The target is a 97-residue Bacillota sequence from a protein annotated as containing a large polyvalent protein associated domain, and it may be just one domain of that protein. Its binding site is a mostly helical surface where aromatic side chains sit among acidic residues and asparagines.

Target sequence: MPEKYLRVTMPDGCKWDVPAKVIAEDRAKYYAAADPDTTYEEEFEFTMGNDFELKDWSGNNMNWDEVKDYAEKAILPDPVIDWEEGWVDGEKEVIEK

The starting design was an 85-residue helical minibinder: MSLREALERLRRARREAAREGKRAEREGRLPFKAAREAALRRKAEKLLASEGFRRLLERFGIDPERNPEYTQGEILYAKLARRLA

The predicted pose of the binder on its target:
């Protein structure tokens, strides 16, 4: 099966791919610890199957520093990037490879 | 208030809280996650004070007084979002 990614466009126009599982794991860990009525597995599967929740959680709850080590650059290098502003505000899409 | 309206209000609150948290971190006041959580708690408390929002929660059997974690807006959001899916 193809692996799912969240693709973000940074202010310089370059695109970066973050594996969706990194986002879904973060969300699932949070809710499994905070909500006794759910489980990690349920929240992980819910997030992986819900493009809106992947985008929403990544933008609202995660900093670039949390995902940067997993990110794959899709475009040529840039001279200067404001990574945190780009991650929070950048347009995102869910892709398959 | 409909479920969709409640979710939209919560989604807006979560976006605003994230922006406030980022600003607080940039200005050196608080780390991002702490500032975001504090801002979202304030916004969720305002929503929970709304009669229309409370009536919606009663329809779904959600009682914030018995589950104080619901004043933290992420859990409240997750409970409502799950019902739309």
């Amino acid at each position: 099966m193809p692996e799912k990614y969240l693709r973000v466009t940074m202010p310089d126009g370059c695109k970066w791919d973050v594996p969706a599982k990194v986002i879904a794991e973060d969300r699932a860990k949070y809710y499994a610890a905070a909500d006794p009525d759910t489980t990690y597995e349920e929240e992980f599967e819910f997030t992986m199957g819900n493009d809106f929740e992947l985008k929403d959680w990544s933008g609202n709850n995660m900093n670039w520093d949390e995902v940067k080590d997993y990110a794959e650059k899709a475009i040529l290098p840039d001279p200067v990037i404001d990574w945190e502003e780009g991650w929070v505000d950048g347009e995102k899409e869910v892709i398959e490879k | 208030m409909s479920l969709r309206e409640a979710l939209e209000r919560l989604r807006r609150a979560r976006r605003e809280a994230a922006r406030e948290g980022k600003r607080a971190e940039r200005e050196g006041r608080l780390p991002f996650k702490a500032a975001r959580e504090a801002a979202l708690r304030r916004k969720a408390e305002k929503l929970l004070a709304s009669e229309g929002f409370r009536r919606l929660l009663e329809r779904f059997g959600i009682d914030p007084e018995r589950n104080p974690e619901y004043t933290q807006g992420e859990i409240l959001y997750a409970k409502l979002a799950r019902r739309l899916a």

All structures and binding outcomes here came from a structure prediction model rather than from experiments. Each step mutated the current lead, the best design up to that point. Residues belong to the binder unless identified as the target's.

## Step 1: A18L

In helix 1, A18 rested against target N60. Enlarging it to leucine was predicted to hurt binding. The model could not place the variant confidently, perhaps because this spot has little room for a larger side chain.

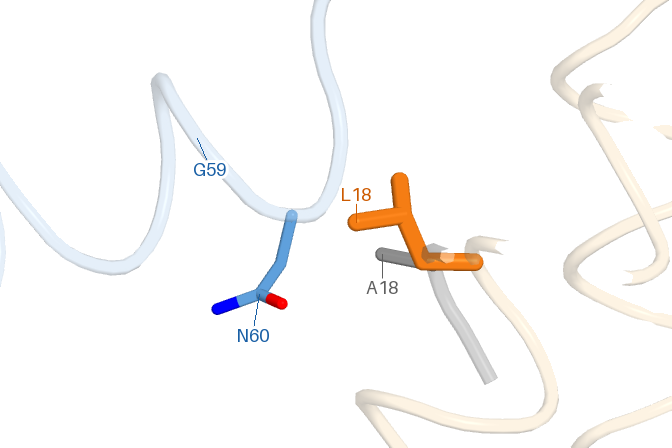
A18L beside target G59 and N60, with the old side chain gray, the new one orange and target residues blue. Here and below, any dashes link polar atoms that lie close in one sampled model; a bond that most other predictions lack is treated as absent in the text.

## Step 2: R36S and E37M

On helix 2, R36 lay against target N61, while E37 grazed target Y30. The double mutant was predicted to bind worse, and its placement was uncertain. Serine's shorter reach may have mattered, but neither mutation was tested alone.

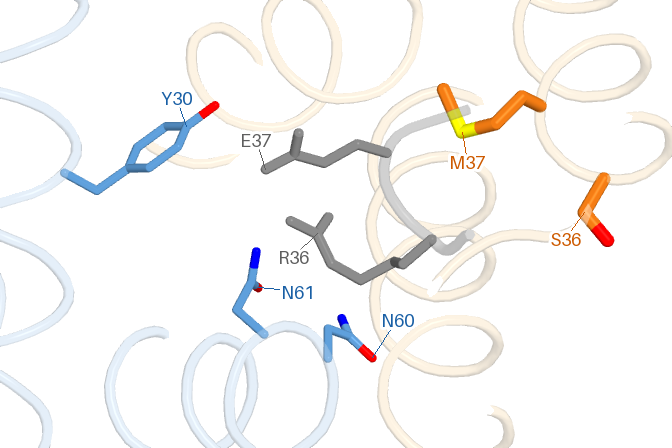
R36S and E37M overlaid on the earlier design's pose, with target Y30, N60 and N61.

## Step 3: R15M

R15, in helix 1, only brushed target N60. Methionine left predicted binding about the same, so the lead was unchanged. The contact stayed marginal, suggesting that this charge contributed little, although Y77 lost its hydrogen bond to target E53.

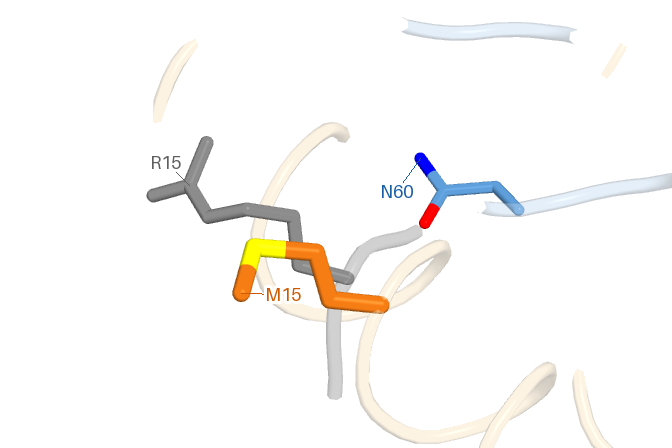
R15M next to target N60.

## Step 4: F32L

The ring of F32, in helix 2, lay across target N61 and N63. Leucine was expected to make little difference and was not kept. It held only the contact with target N63, but new interactions may have compensated: K22 and R36 hydrogen-bonded to the target's G59 backbone and N61, respectively, and R82 paired with target E42.

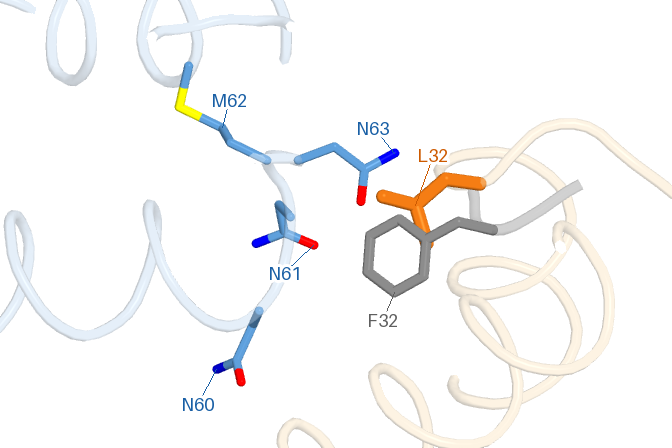
F32L with target N60, N61, M62 and N63.

## Step 5: R11S and F32G

R11 in helix 1 leaned on target F52, and F32 covered target N61 and N63. Shrinking both was expected to hurt. No reliable pose emerged, plausibly because so much packing surface was removed, though the blame cannot be divided.

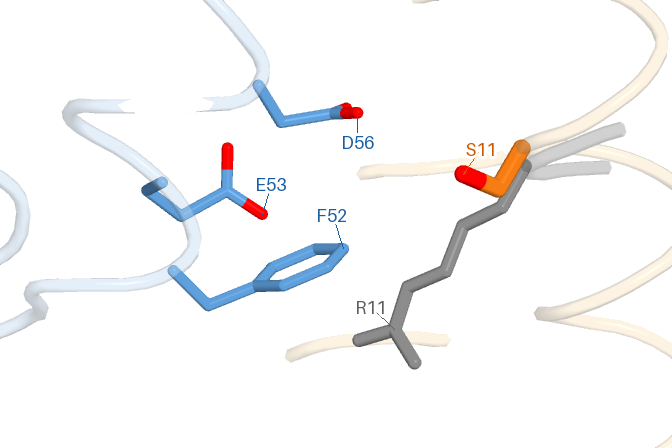
R11S near target F52, E53 and D56.

## Step 6: K79E

K79, in helix 4, formed salt bridges with target D35 and D37. With glutamate there, the design was predicted to bind worse. Its pose was uncertain, but the likely cause is that attraction to this acidic loop became repulsion.

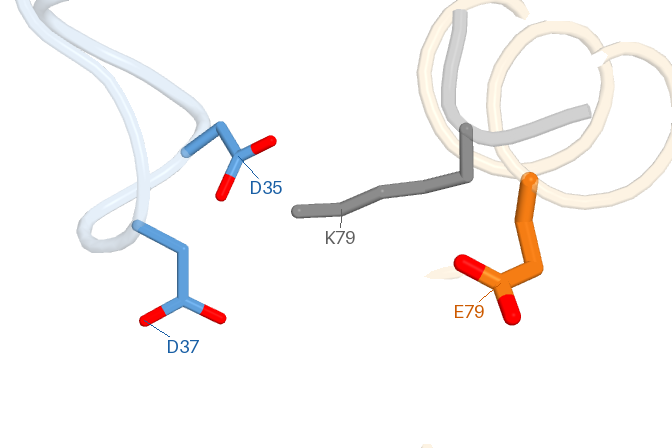
K79E facing target D35 and D37.

## Step 7: K22N

K22, in helix 1, had no consistent partner on the target. Asparagine was predicted to bind better, and this design became the current lead. N22 hydrogen-bonded to target N63, suggesting that a short amide suited the gap better than a long, flexible lysine. Elsewhere, R14 settled against target N60, while R11 lost touch with target F52 and E74 with target Y31.

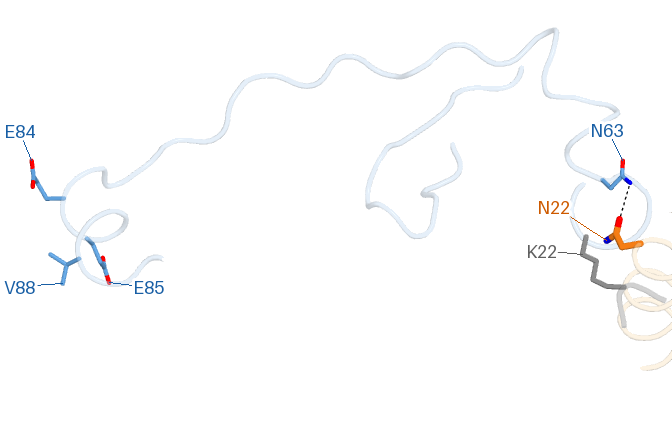
K22N with target N63, E84, E85 and V88.

## Step 8: F32Q and I75M

F32 now spanned target N61, M62 and N63, while I75 in helix 4 nestled against target Y31, A34 and D35. Replacing both was expected to hurt badly. The model found no dependable arrangement. Flexible side chains may have filled these surfaces less well, with either mutation or both responsible.

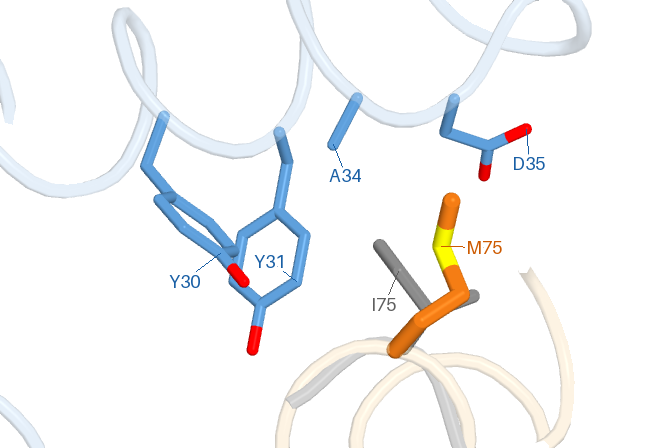
I75M among target Y30, Y31, A34 and D35.

## Step 9: E25Q and A78G

E25 in helix 1 hydrogen-bonded to target N63 but sat near the like charge of target D65. A78 in helix 4 by now only skimmed target Y31. Together the mutations were expected to help, and both were carried forward.

Q25 and G78 touched those same neighbours only lightly, while E37 and I75 gained contact with target Y30. Relief of charge repulsion is a plausible explanation, although the glycine may also have contributed.

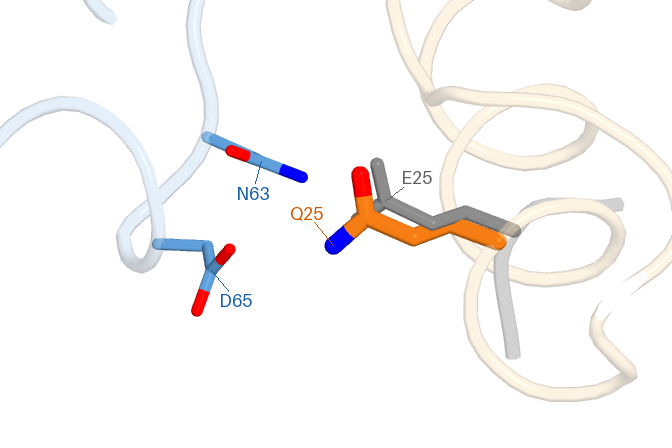
E25Q beside target N63 and D65.

## Step 10: Q25E and E74M

Q25 lay at the fringe of target N63 and D65. E74, in helix 4, pressed against target Y30 and W57 and hydrogen-bonded to target N61. This variant was predicted to bind far worse.

E25 regained both its hydrogen bond and its unfavorable proximity to target D65. M74 still packed against the aromatics and reached target Y31 through its backbone, but no longer hydrogen-bonded to target N61. Either change could have been costly.

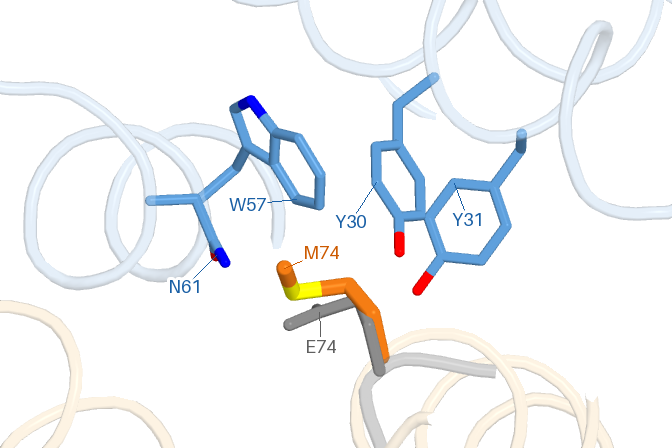
E74M with target Y30, Y31, W57 and N61.

## Step 11: R14M and K79L

R14, in helix 1, made a salt bridge with target D56, lay against target N60 and hydrogen-bonded to target N61. K79 paired with target D35 and D37. Making both hydrophobic was expected to hurt greatly.

M14 retained only the packing on target N60, and L79 had no lasting contact. R11 picked up target D56, but that apparently could not replace the lost charge pairs.

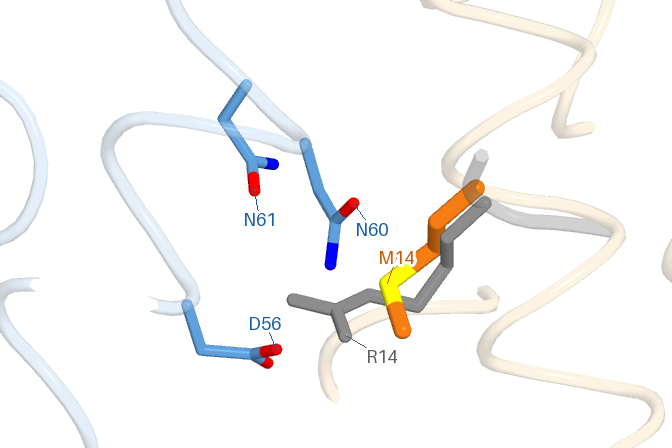
R14M near target D56, N60 and N61.

## Step 12: E74M

This step changed only E74, the neighbour of target Y30, W57 and N61. The design was predicted to bind far worse, so methionine was damaging even without Q25E. This time M74 made no stable contact. The differing poses leave the cause unclear: it could be the lost hydrogen bond, a poor fit, or both.

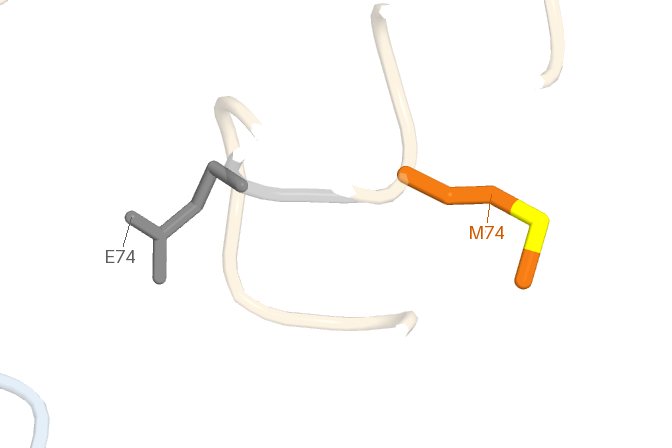
E74M with the old binder overlaid on the new pose, where no target residue is close enough to draw.

## Step 13: R14Q and F32M

R14 engaged target D56, N60 and N61, next to the stretch from target N61 to N63 that F32 covered. The pair of mutations was expected to hurt severely, and the complex could not be modelled confidently. Glutamine cannot form arginine's salt bridge, which fits step 11, but neither step changed R14 alone.

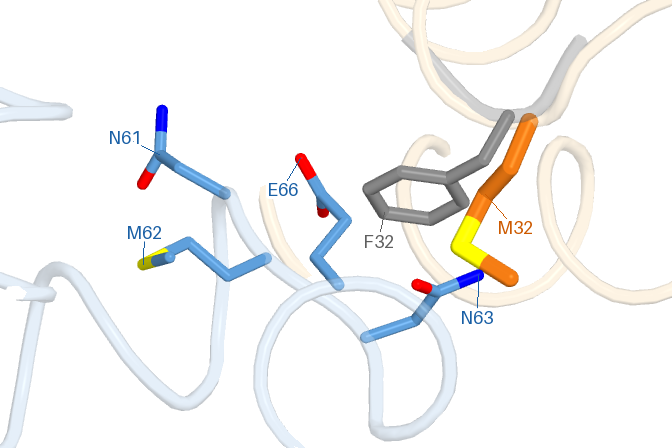
F32M overlaid on the earlier design's pose, with target N61, M62, N63 and E66.

## Step 14: R82K

R82, in helix 4, paired with target E43 but also lay near the positive charge of target R27. Lysine was predicted to bind about equally well, and the lead stayed as it was. K82 found no regular partner, so losing an attraction and a repulsion may have roughly cancelled out.

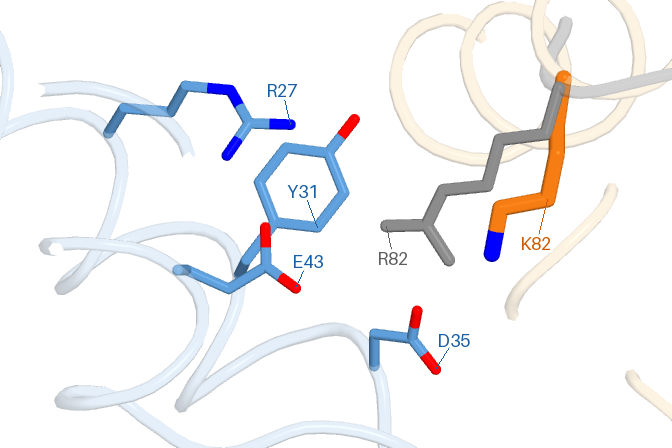
R82K with target R27, Y31, D35 and E43.

## Step 15: K33H

K33, in helix 2, formed salt bridges with target D26 and E66 and a hydrogen bond to the backbone of target N61. Histidine was expected to help and joined the current lead.

H33 lay against target E66 and hydrogen-bonded to it. Elsewhere, R11, E74 and Y77 regained contacts with target F52, Y31 and E53, respectively, while E37 left target Y30. The compact ring may have let the binder seat better, since the local contacts alone do not explain the gain.

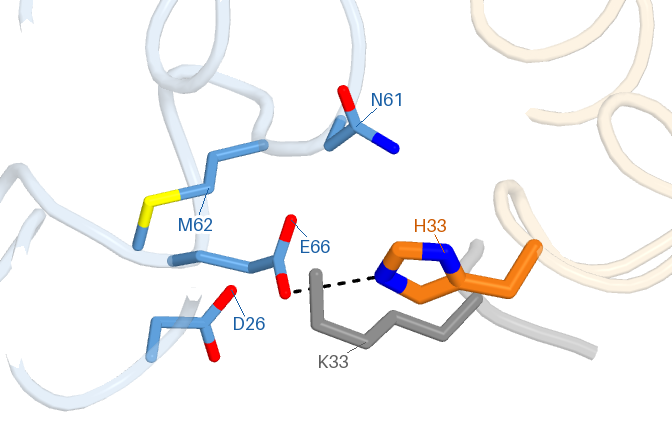
K33H with target D26, N61, M62 and E66.

## Step 16: R11I and E74V

R11 rested on target F52. E74 lay against target Y30 and W57, hydrogen-bonding to target N61 and, through its backbone, to target Y31. The double mutant was predicted to bind better and took the lead.

I11 offered target F52 a fully nonpolar partner. V74 kept the backbone hydrogen bond and packed against target Y30, Y31 and W57, while I75 also gained contact with target Y31. The bond from position 74 to target N61 was therefore dispensable here, and compact valine may fit where methionine did not. Neither mutation can be credited alone.

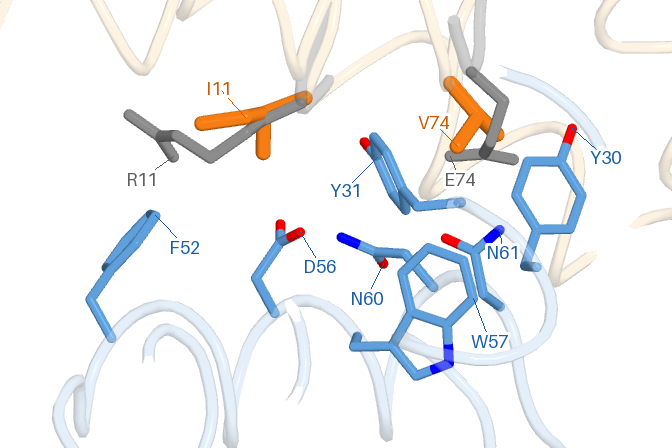
E74V and R11I with target Y30, Y31, F52, D56, W57, N60 and N61.

## The resulting design

The best design combined R11I, K22N, E25Q, K33H, E74V and A78G. It was predicted to bind far better than the start, with a confidently modelled interface.

Final sequence: MSLREALERLIRARREAAREGNRAQREGRLPFHAAREAALRRKAEKLLASEGFRRLLERFGIDPERNPEYTQGVILYGKLARRLA

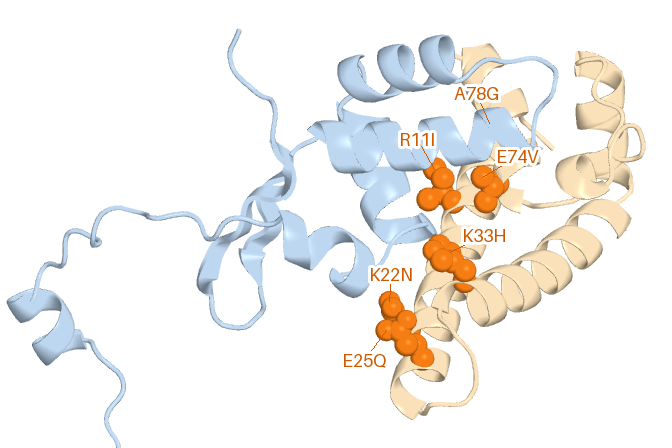
The final complex, with the target pale blue, the binder pale orange and side chains that differ from the start as orange spheres.

## What this target wants

The predictions favor positive charge at binder positions 14 and 79, facing target D56 and the target's D35/D37 loop, although R14 was only tested in double mutants. They also favor branched hydrophobic residues on the aromatic surfaces: I11 against target F52, and V74 and I75 against target Y30 and Y31.

Along the target's stretch from N60 to E66, the modelled preference is for small A18, a bulky hydrophobe such as phenylalanine or leucine at 32, and polar N22, Q25 and H33 for hydrogen bonding. Positions 15 and 82 tolerated the substitutions tried.

The predictions argue against leucine at 18, methionine at 74 and negative charge at 79. More tentatively, they disfavor glutamate at 25, beside target D65, and replacing F32 with a tiny, polar or very flexible residue.